# Swapping side chains on a minibinder for a lipid A acyltransferase

The target is lipid A biosynthesis lauroyl acyltransferase from Acetobacteraceae: MGELPHLSRLQENTPSGPGFEVQGAEHLEEQARRGGAVLFVSGHIGNWEMLPPGVARHGTPFASFYRAAGNPLIDGMIRNLRDTAMAPTPMPLFAKGARGAREALAYVSKGGRLGMLVDQKMNDGVEATFFGRPAMTAPALAAMALRYRCAVIPGYVERLGPARLRIVVEPPMELPDTGDKKQDLSLMVQAVNDRLESWIRQKAGKLALAASSLAERTL

The starting binder has 68 residues: MTVEEKIDKYIADFEESVKGLDREERLEKVRIYLKKVESLLENNDDMSDEVFEKIMTFFLVLNEYLEQ

The two are predicted to dock like this:
């Protein structure tokens, strides 16, 4: 709960102090003009909780999943904080489990916009999404994208300093169309993995050069 | 077996196989079934929207086990 309550109060493009900026907003704005189903792709990198409110402010709000805390009162508080951070454009939060998964699939199949984190953290706080784990949720996202012909927009959050963030939106990924569905799926998974690996390597380089990991522990 | 029969079997087998397993054993089963589902998607071009939704629902549920 530490840093979640202030996400809705972070302002875009402040000259100093708390705030955030968005690089690649033109990709969001063009996608809003095109319409259609969108899968926003990220990982558990940095302050990823800022992605929904940051993206929504540029015309492409998205639904997402949430992890229930197991206490209805606490779960309600978390949902309200997220909805407030995305105001005035609240989007569905799909519960975990089979019902939520079916609802999310139906939503995307009808042109909805869904955010997914496609890296999986291991229990001990160390993840191996590069080289050993890139296939965990990426095949599900790839299969949805190819079946429903979704735009796939990668993005992540960088920390620039105390309470100072940058949302980086990358260009929409091209959907493979080789004539072989098995090859298309493999190519799409690989393309998604390549983006995650790039972000992980970039973050590892920053940690080696500076003591920037404090932001991850406060979340 | 049809794709639908395979996914129905995978779901049932998974649910039974994870009974009584500790966390690490369950995660290993999750990884096995993720690969089985991936193979279904890679090797079957002609499935109905209903079967695709069932496969993807299971896929997403399996991924939840990996997200602590």

The target site combines a largely nonpolar helical surface (Ala101, Leu105, Pro139, Ala140, Ala143, Met144) with loops carrying Arg67, Lys96 and Gln120. Target Arg147 and Lys181 add positive charge. The binder meets this site mainly with its second and third helices and the loop between them.

Every structure and binding outcome here is computed, not measured. The starting design is the first running best.

## Phenylalanine in place of Leu66

Q: Binder Leu66 rests against target Gln120 and Met136. Does phenylalanine here strengthen predicted binding?

A: No, predicted binding gets weaker. The ring also reaches target Val126 and Phe130, but binder Leu60 loses target Leu105. The extra bulk may shift how the helix sits.

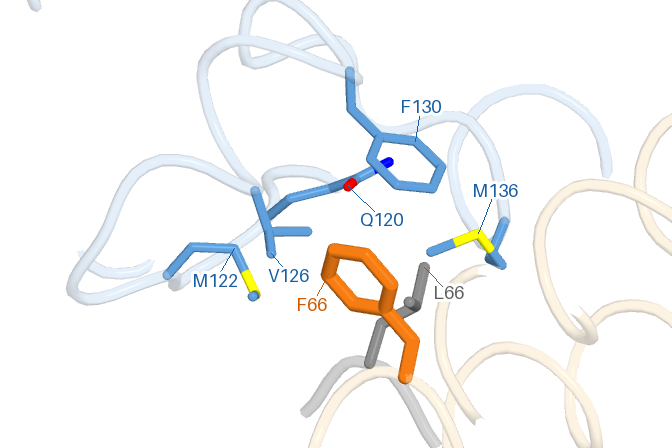
Phenylalanine (orange) in place of Leu66 (gray), with target Gln120, Val126, Phe130 and Met136 in blue. In every panel, a dashed line is a polar contact in that particular model; a bond that most other predictions lack is treated as absent in the text.

## Aspartate in place of Glu38, isoleucine in place of Phe59

Q: Both original residues touch target Pro139, and Phe59 also meets target Ala140. Should these swaps go into affinity maturation?

A: No; they seem to undermine modelled binding severely. Asp38 finds no stable partner, while Ile59 contacts target Met136 and Ala140. Uncovering Pro139 may be costly, though neither swap can be blamed individually.

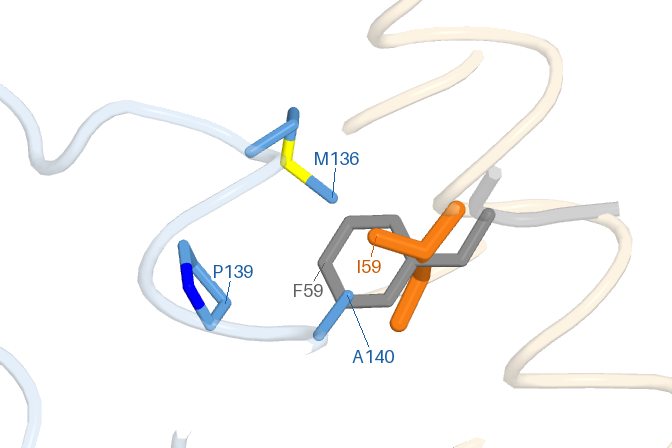
Isoleucine in place of Phe59, with target Met136, Pro139 and Ala140.

## Valine in place of Thr57

Q: Binder Thr57 lies against target Ala98, Ala101 and Arg102. Imagine valine there: how would affinity compare with the running best?

A: Predicted affinity is roughly unchanged. Valine has a similar shape and keeps the same neighbours, suggesting that the hydroxyl matters little.

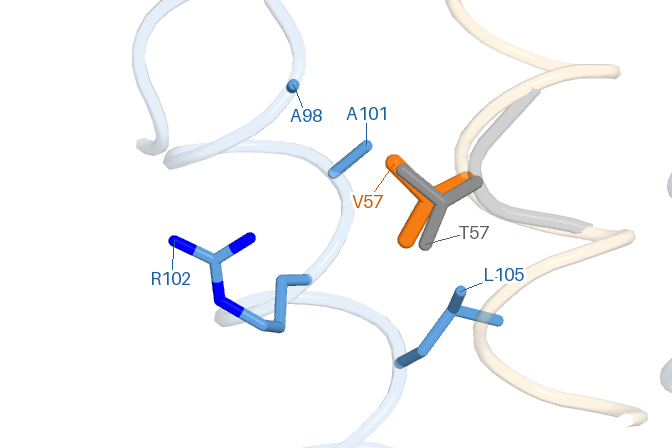
Valine in place of Thr57, with target Ala98, Ala101 and Arg102.

## Tyrosine in place of Ser48

Q: The backbone of binder Ser48 hydrogen-bonds to target Arg147. Does tyrosine strengthen predicted binding?

A: No, predicted binding gets much weaker. Tyr48 only grazes Arg147, the hydrogen bond disappears, and binder Asp45 leaves target Lys181. The large ring probably disturbs the loop.

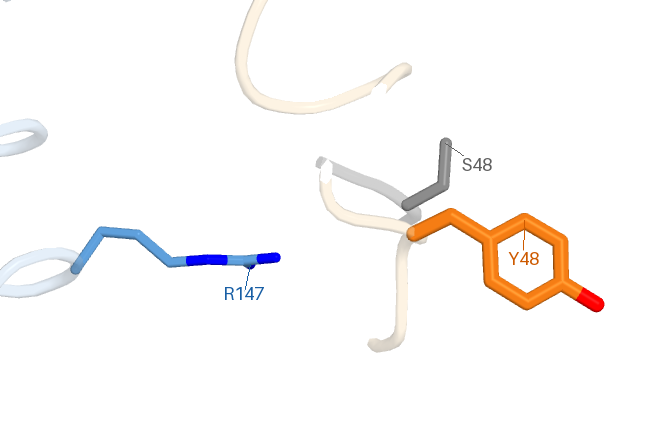
Tyrosine in place of Ser48, with target Arg147.

## Valine in place of Glu38

Q: Binder Glu38 leans on target Pro139. Should valine go into affinity maturation?

A: Optional; modelled binding seems unaffected, so Glu38 stays. Valine hardly reaches Pro139, implying that neither the charge nor close packing is essential here.

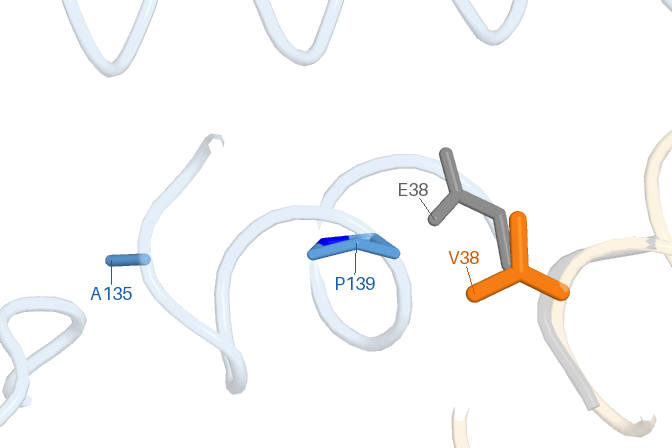
Valine in place of Glu38, with target Ala135 and Pro139.

## Tyrosine in place of Phe52, leucine in place of Glu64

Q: Binder Phe52 nestles against target Ala143, Arg147 and Tyr148. Binder Glu64 touches target Lys96 and hydrogen-bonds to the neighbouring Gly97 backbone. How would a candidate with both swaps compare?

A: Predicted affinity is far lower. No reliable binding arrangement emerges, so contacts cannot explain the loss or assign it to either swap.

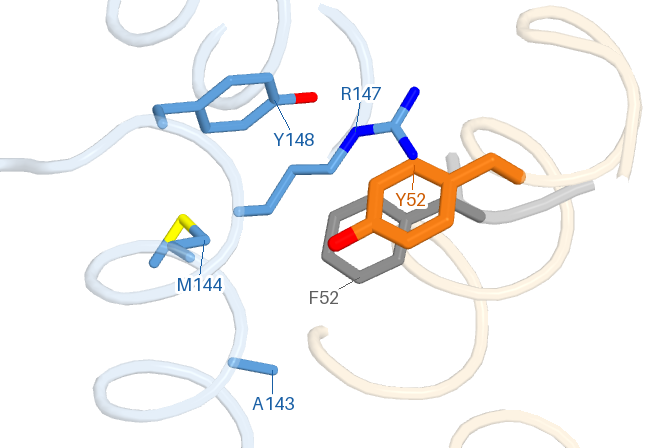
Tyrosine in place of Phe52, with target Ala143, Met144, Arg147 and Tyr148.

## Valine in place of Met56

Q: Binder Met56 spans target Leu105, Ala140, Ala143 and Met144. Does valine strengthen predicted binding?

A: No, it stays about the same, and Met56 is retained. Valine keeps Leu105 and Met144 but loses the alanines. Binder Leu60 picks up Ala140, perhaps compensating.

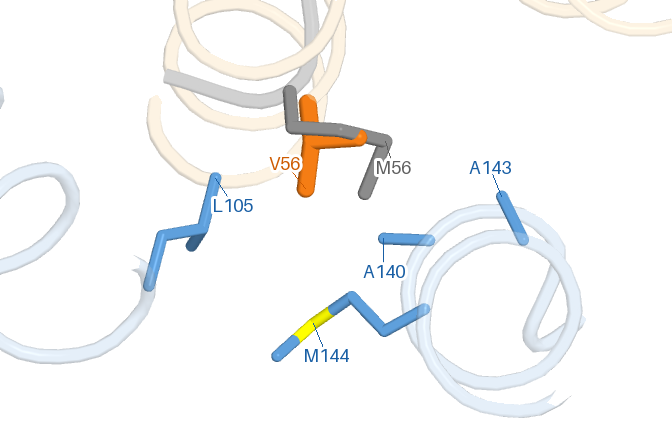
Valine in place of Met56, with target Leu105, Ala140, Ala143 and Met144.

## Lysine in place of Glu64

Q: Binder Glu64 contacts target Lys96 and the Gly97 backbone. Should lysine go into affinity maturation?

A: No; it seems to undermine modelled binding badly. Lys64 still touches Lys96, and its backbone bonds to target Arg67, but the Gly97 bond is gone. Positive charge probably fits poorly beside these basic residues.

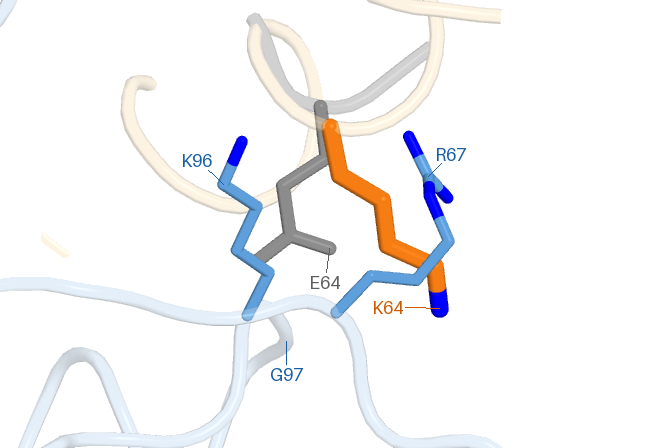
Lysine in place of Glu64, with target Arg67, Lys96 and Gly97.

## Aspartate in place of Glu53

Q: Binder Glu53 just brushes target Leu105. Imagine the shorter aspartate there: how would affinity compare?

A: Predicted affinity is lower, despite a new hydrogen bond to target Tyr148. The contacts do not explain this, although aspartate generally suits helices less well.

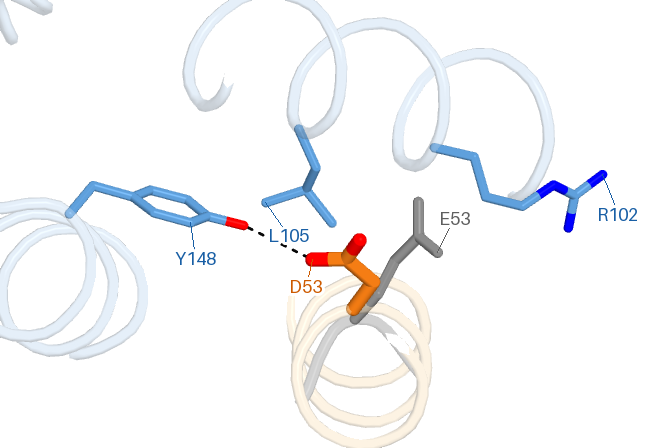
Aspartate in place of Glu53, with target Arg102, Leu105 and Tyr148.

## Glutamine in place of Glu67

Q: Binder Glu67 forms salt bridges with target Arg67 and Lys96. Does glutamine strengthen predicted binding?

A: Yes, and this candidate becomes the running best. Gln67 settles against target His44 and Leu117, hydrogen-bonding to the latter's backbone. Binder Arg31 also gains a bond to target Gln120. Unlike a carboxylate, an amide can donate hydrogen bonds, which may suit this loop better.

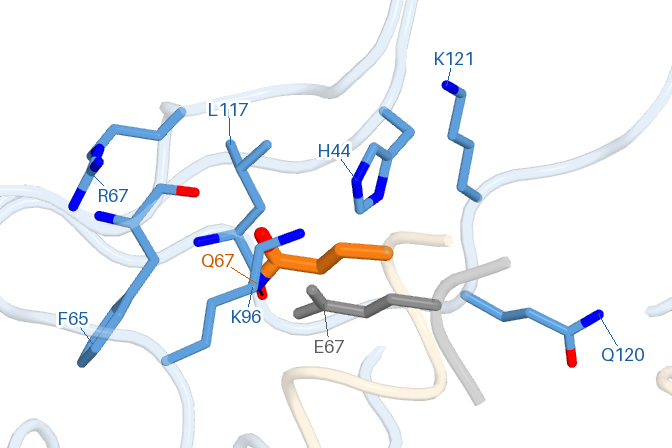
Glutamine in place of Glu67, with target His44, Arg67, Lys96 and Leu117.

## Tyrosine in place of Glu38

Q: In the new running best, binder Glu38 still touches target Pro139. Should tyrosine go into affinity maturation?

A: No; it seems to undermine modelled binding heavily. Tyr38 adds target Leu185, but binder Arg31 loses target Gln120 and Met136. The ring may nudge the second helix out of position.

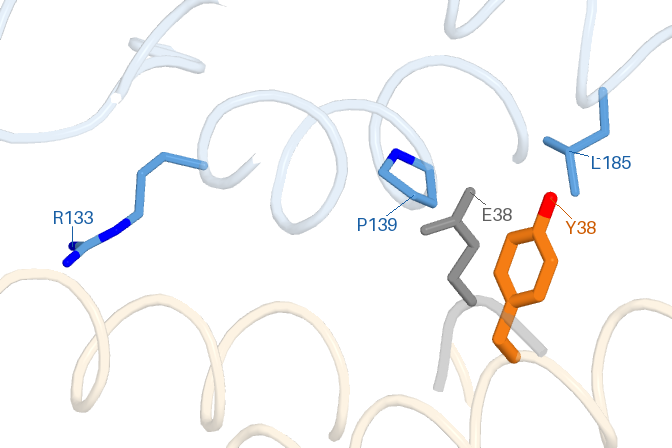
Tyrosine in place of Glu38, with target Arg133, Pro139 and Leu185.

## Tyrosine in place of Asn63

Q: Binder Asn63 now hydrogen-bonds to the backbone of target Leu117. How would a tyrosine version compare with the running best?

A: Predicted affinity is comparable, so Asn63 stays. Tyrosine keeps that bond and fits against target Phe65, Met116, Leu117 and Thr137. Losing the bond from binder Arg31 to target Gln120 may offset this packing.

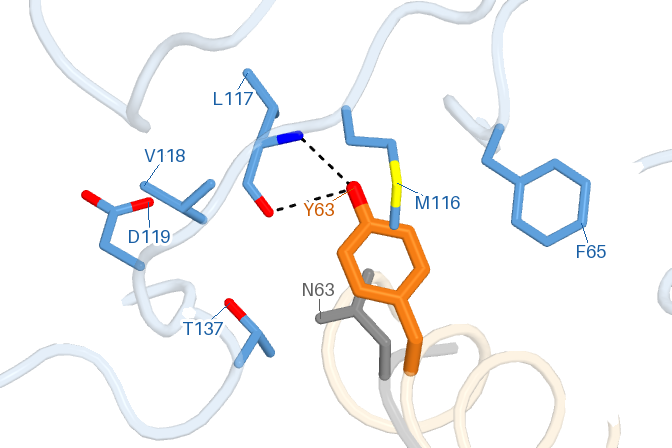
Tyrosine in place of Asn63, with target Phe65, Met116, Leu117 and Thr137.

## Serine in place of Asp45, asparagine in place of Glu64

Q: Binder Asp45 touches target Lys181, while Glu64 contacts target Lys96 and Gly97. Do these swaps strengthen predicted binding?

A: Yes, and both enter the running best. Ser45 scarcely reaches Lys181. Asn64 lies against target Phe65 and Lys96 and bonds to the Lys96 backbone, while binder Gln67 gains a hydrogen bond to target His44. A closer loop fit is plausible, but the credit cannot be divided between the swaps.

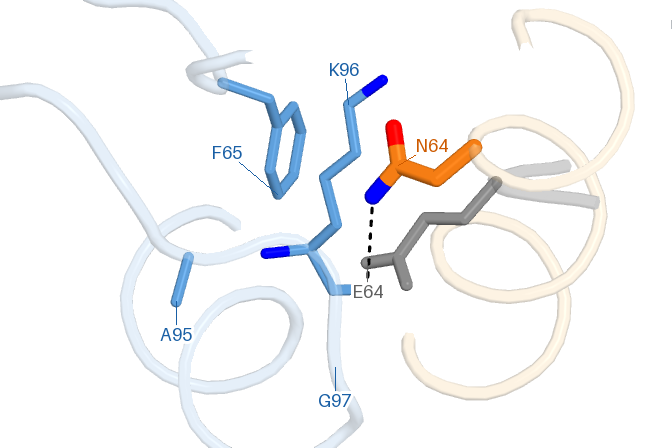
Asparagine in place of Glu64, with target Phe65, Lys96 and Gly97.

## Valine in place of Met56, alongside Ser45, Asn64 and Gln67

Q: Binder Met56 now covers target Leu105, Ala140 and Met144. Should valine go into affinity maturation?

A: No; here it seems to undermine modelled binding. Valine again loses Ala140, and binder Leu60 loses Leu105 and Met144. Tolerance for the shorter side chain apparently depends on whether its neighbours can compensate.

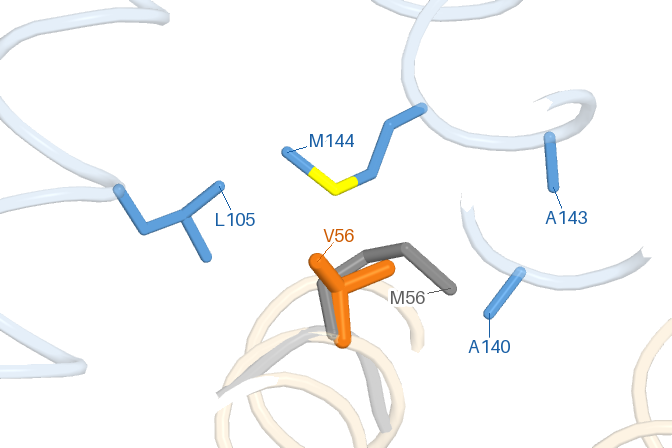
Valine in place of Met56, with target Leu105, Ala140 and Met144.

## Tyrosine in place of Asn63, asparagine in place of Gln67

Q: Both original residues bond to target Leu117's backbone, and Gln67 also engages target His44, Arg67 and Asp119. How would the double swap compare?

A: Predicted affinity is lower. Tyr63 keeps its bond and adds packing, but Asn67 retains only His44. Since Tyr63 was tolerated earlier, the shorter amide is the likelier cause, though it is not tested alone.

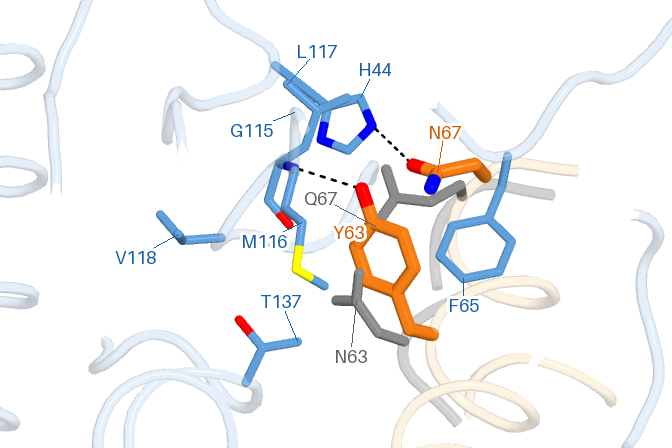
Tyrosine in place of Asn63 and asparagine in place of Gln67, with target His44, Phe65, Met116 and Leu117.

## Tyrosine in place of Glu38, alongside Ser45, Asn64 and Gln67

Q: Binder Glu38 remains against target Pro139. Does tyrosine strengthen predicted binding in this setting?

A: No, predicted binding gets weaker. Tyr38 again reaches target Leu185, while binder Arg23, Leu27 and Arg31 lose their hold on target Gln120 and Lys121. Once more, bulk here seems to unsettle the second helix.

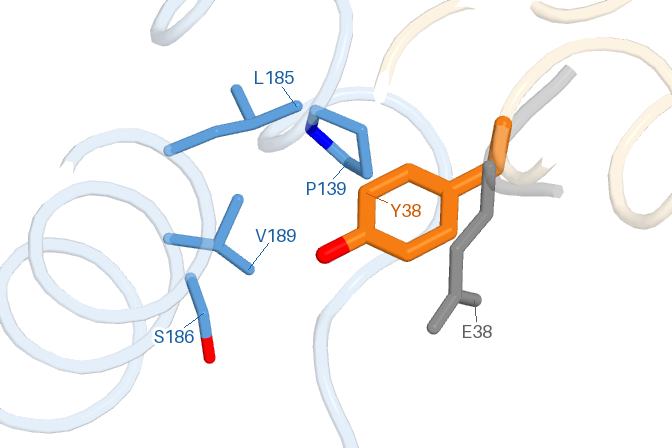
Tyrosine in place of Glu38, with target Pro139, Leu185 and Val189.

## What this target wants

The overall best carries serine in place of Asp45, asparagine in place of Glu64 and glutamine in place of Glu67: MTVEEKIDKYIADFEESVKGLDREERLEKVRIYLKKVESLLENNSDMSDEVFEKIMTFFLVLNNYLQQ

Its modelled interface is confident, and its predicted binding is far better than the starting design's.

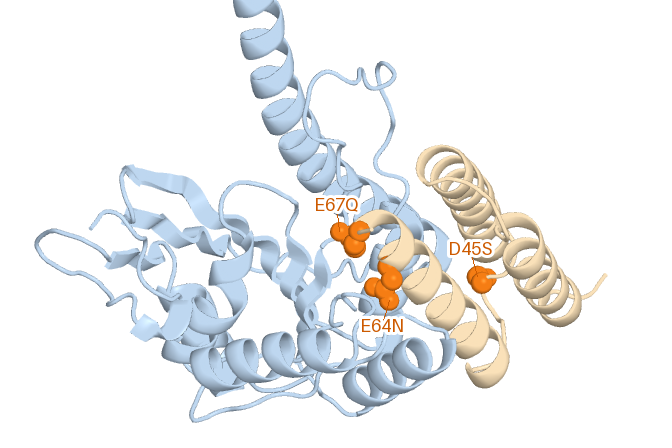
The final complex, with the target pale blue, the binder pale orange and the changed side chains as orange spheres.

The predictions favor a nonpolar core of binder Phe52, Met56, Phe59 and Leu60 over target Leu105, Ala140 and Met144, with methionine safer than valine at 56. Binder position 57 accepts threonine or valine. At the edge, binder Asp49 and the backbone around Ser48 hold target Arg147.

Against the target loops, the predictions favor neutral hydrogen bonders on the binder: glutamine at 67, asparagine or tyrosine at 63, and asparagine at 64, tested only together with Ser45. Binder Arg23, Leu27 and Arg31 add contacts around target Gln120 and Lys121.

On the binder, they disfavor lysine at 64, aspartate at 53, and aromatic rings at 38, 48 and 66, where any added contacts come with losses elsewhere.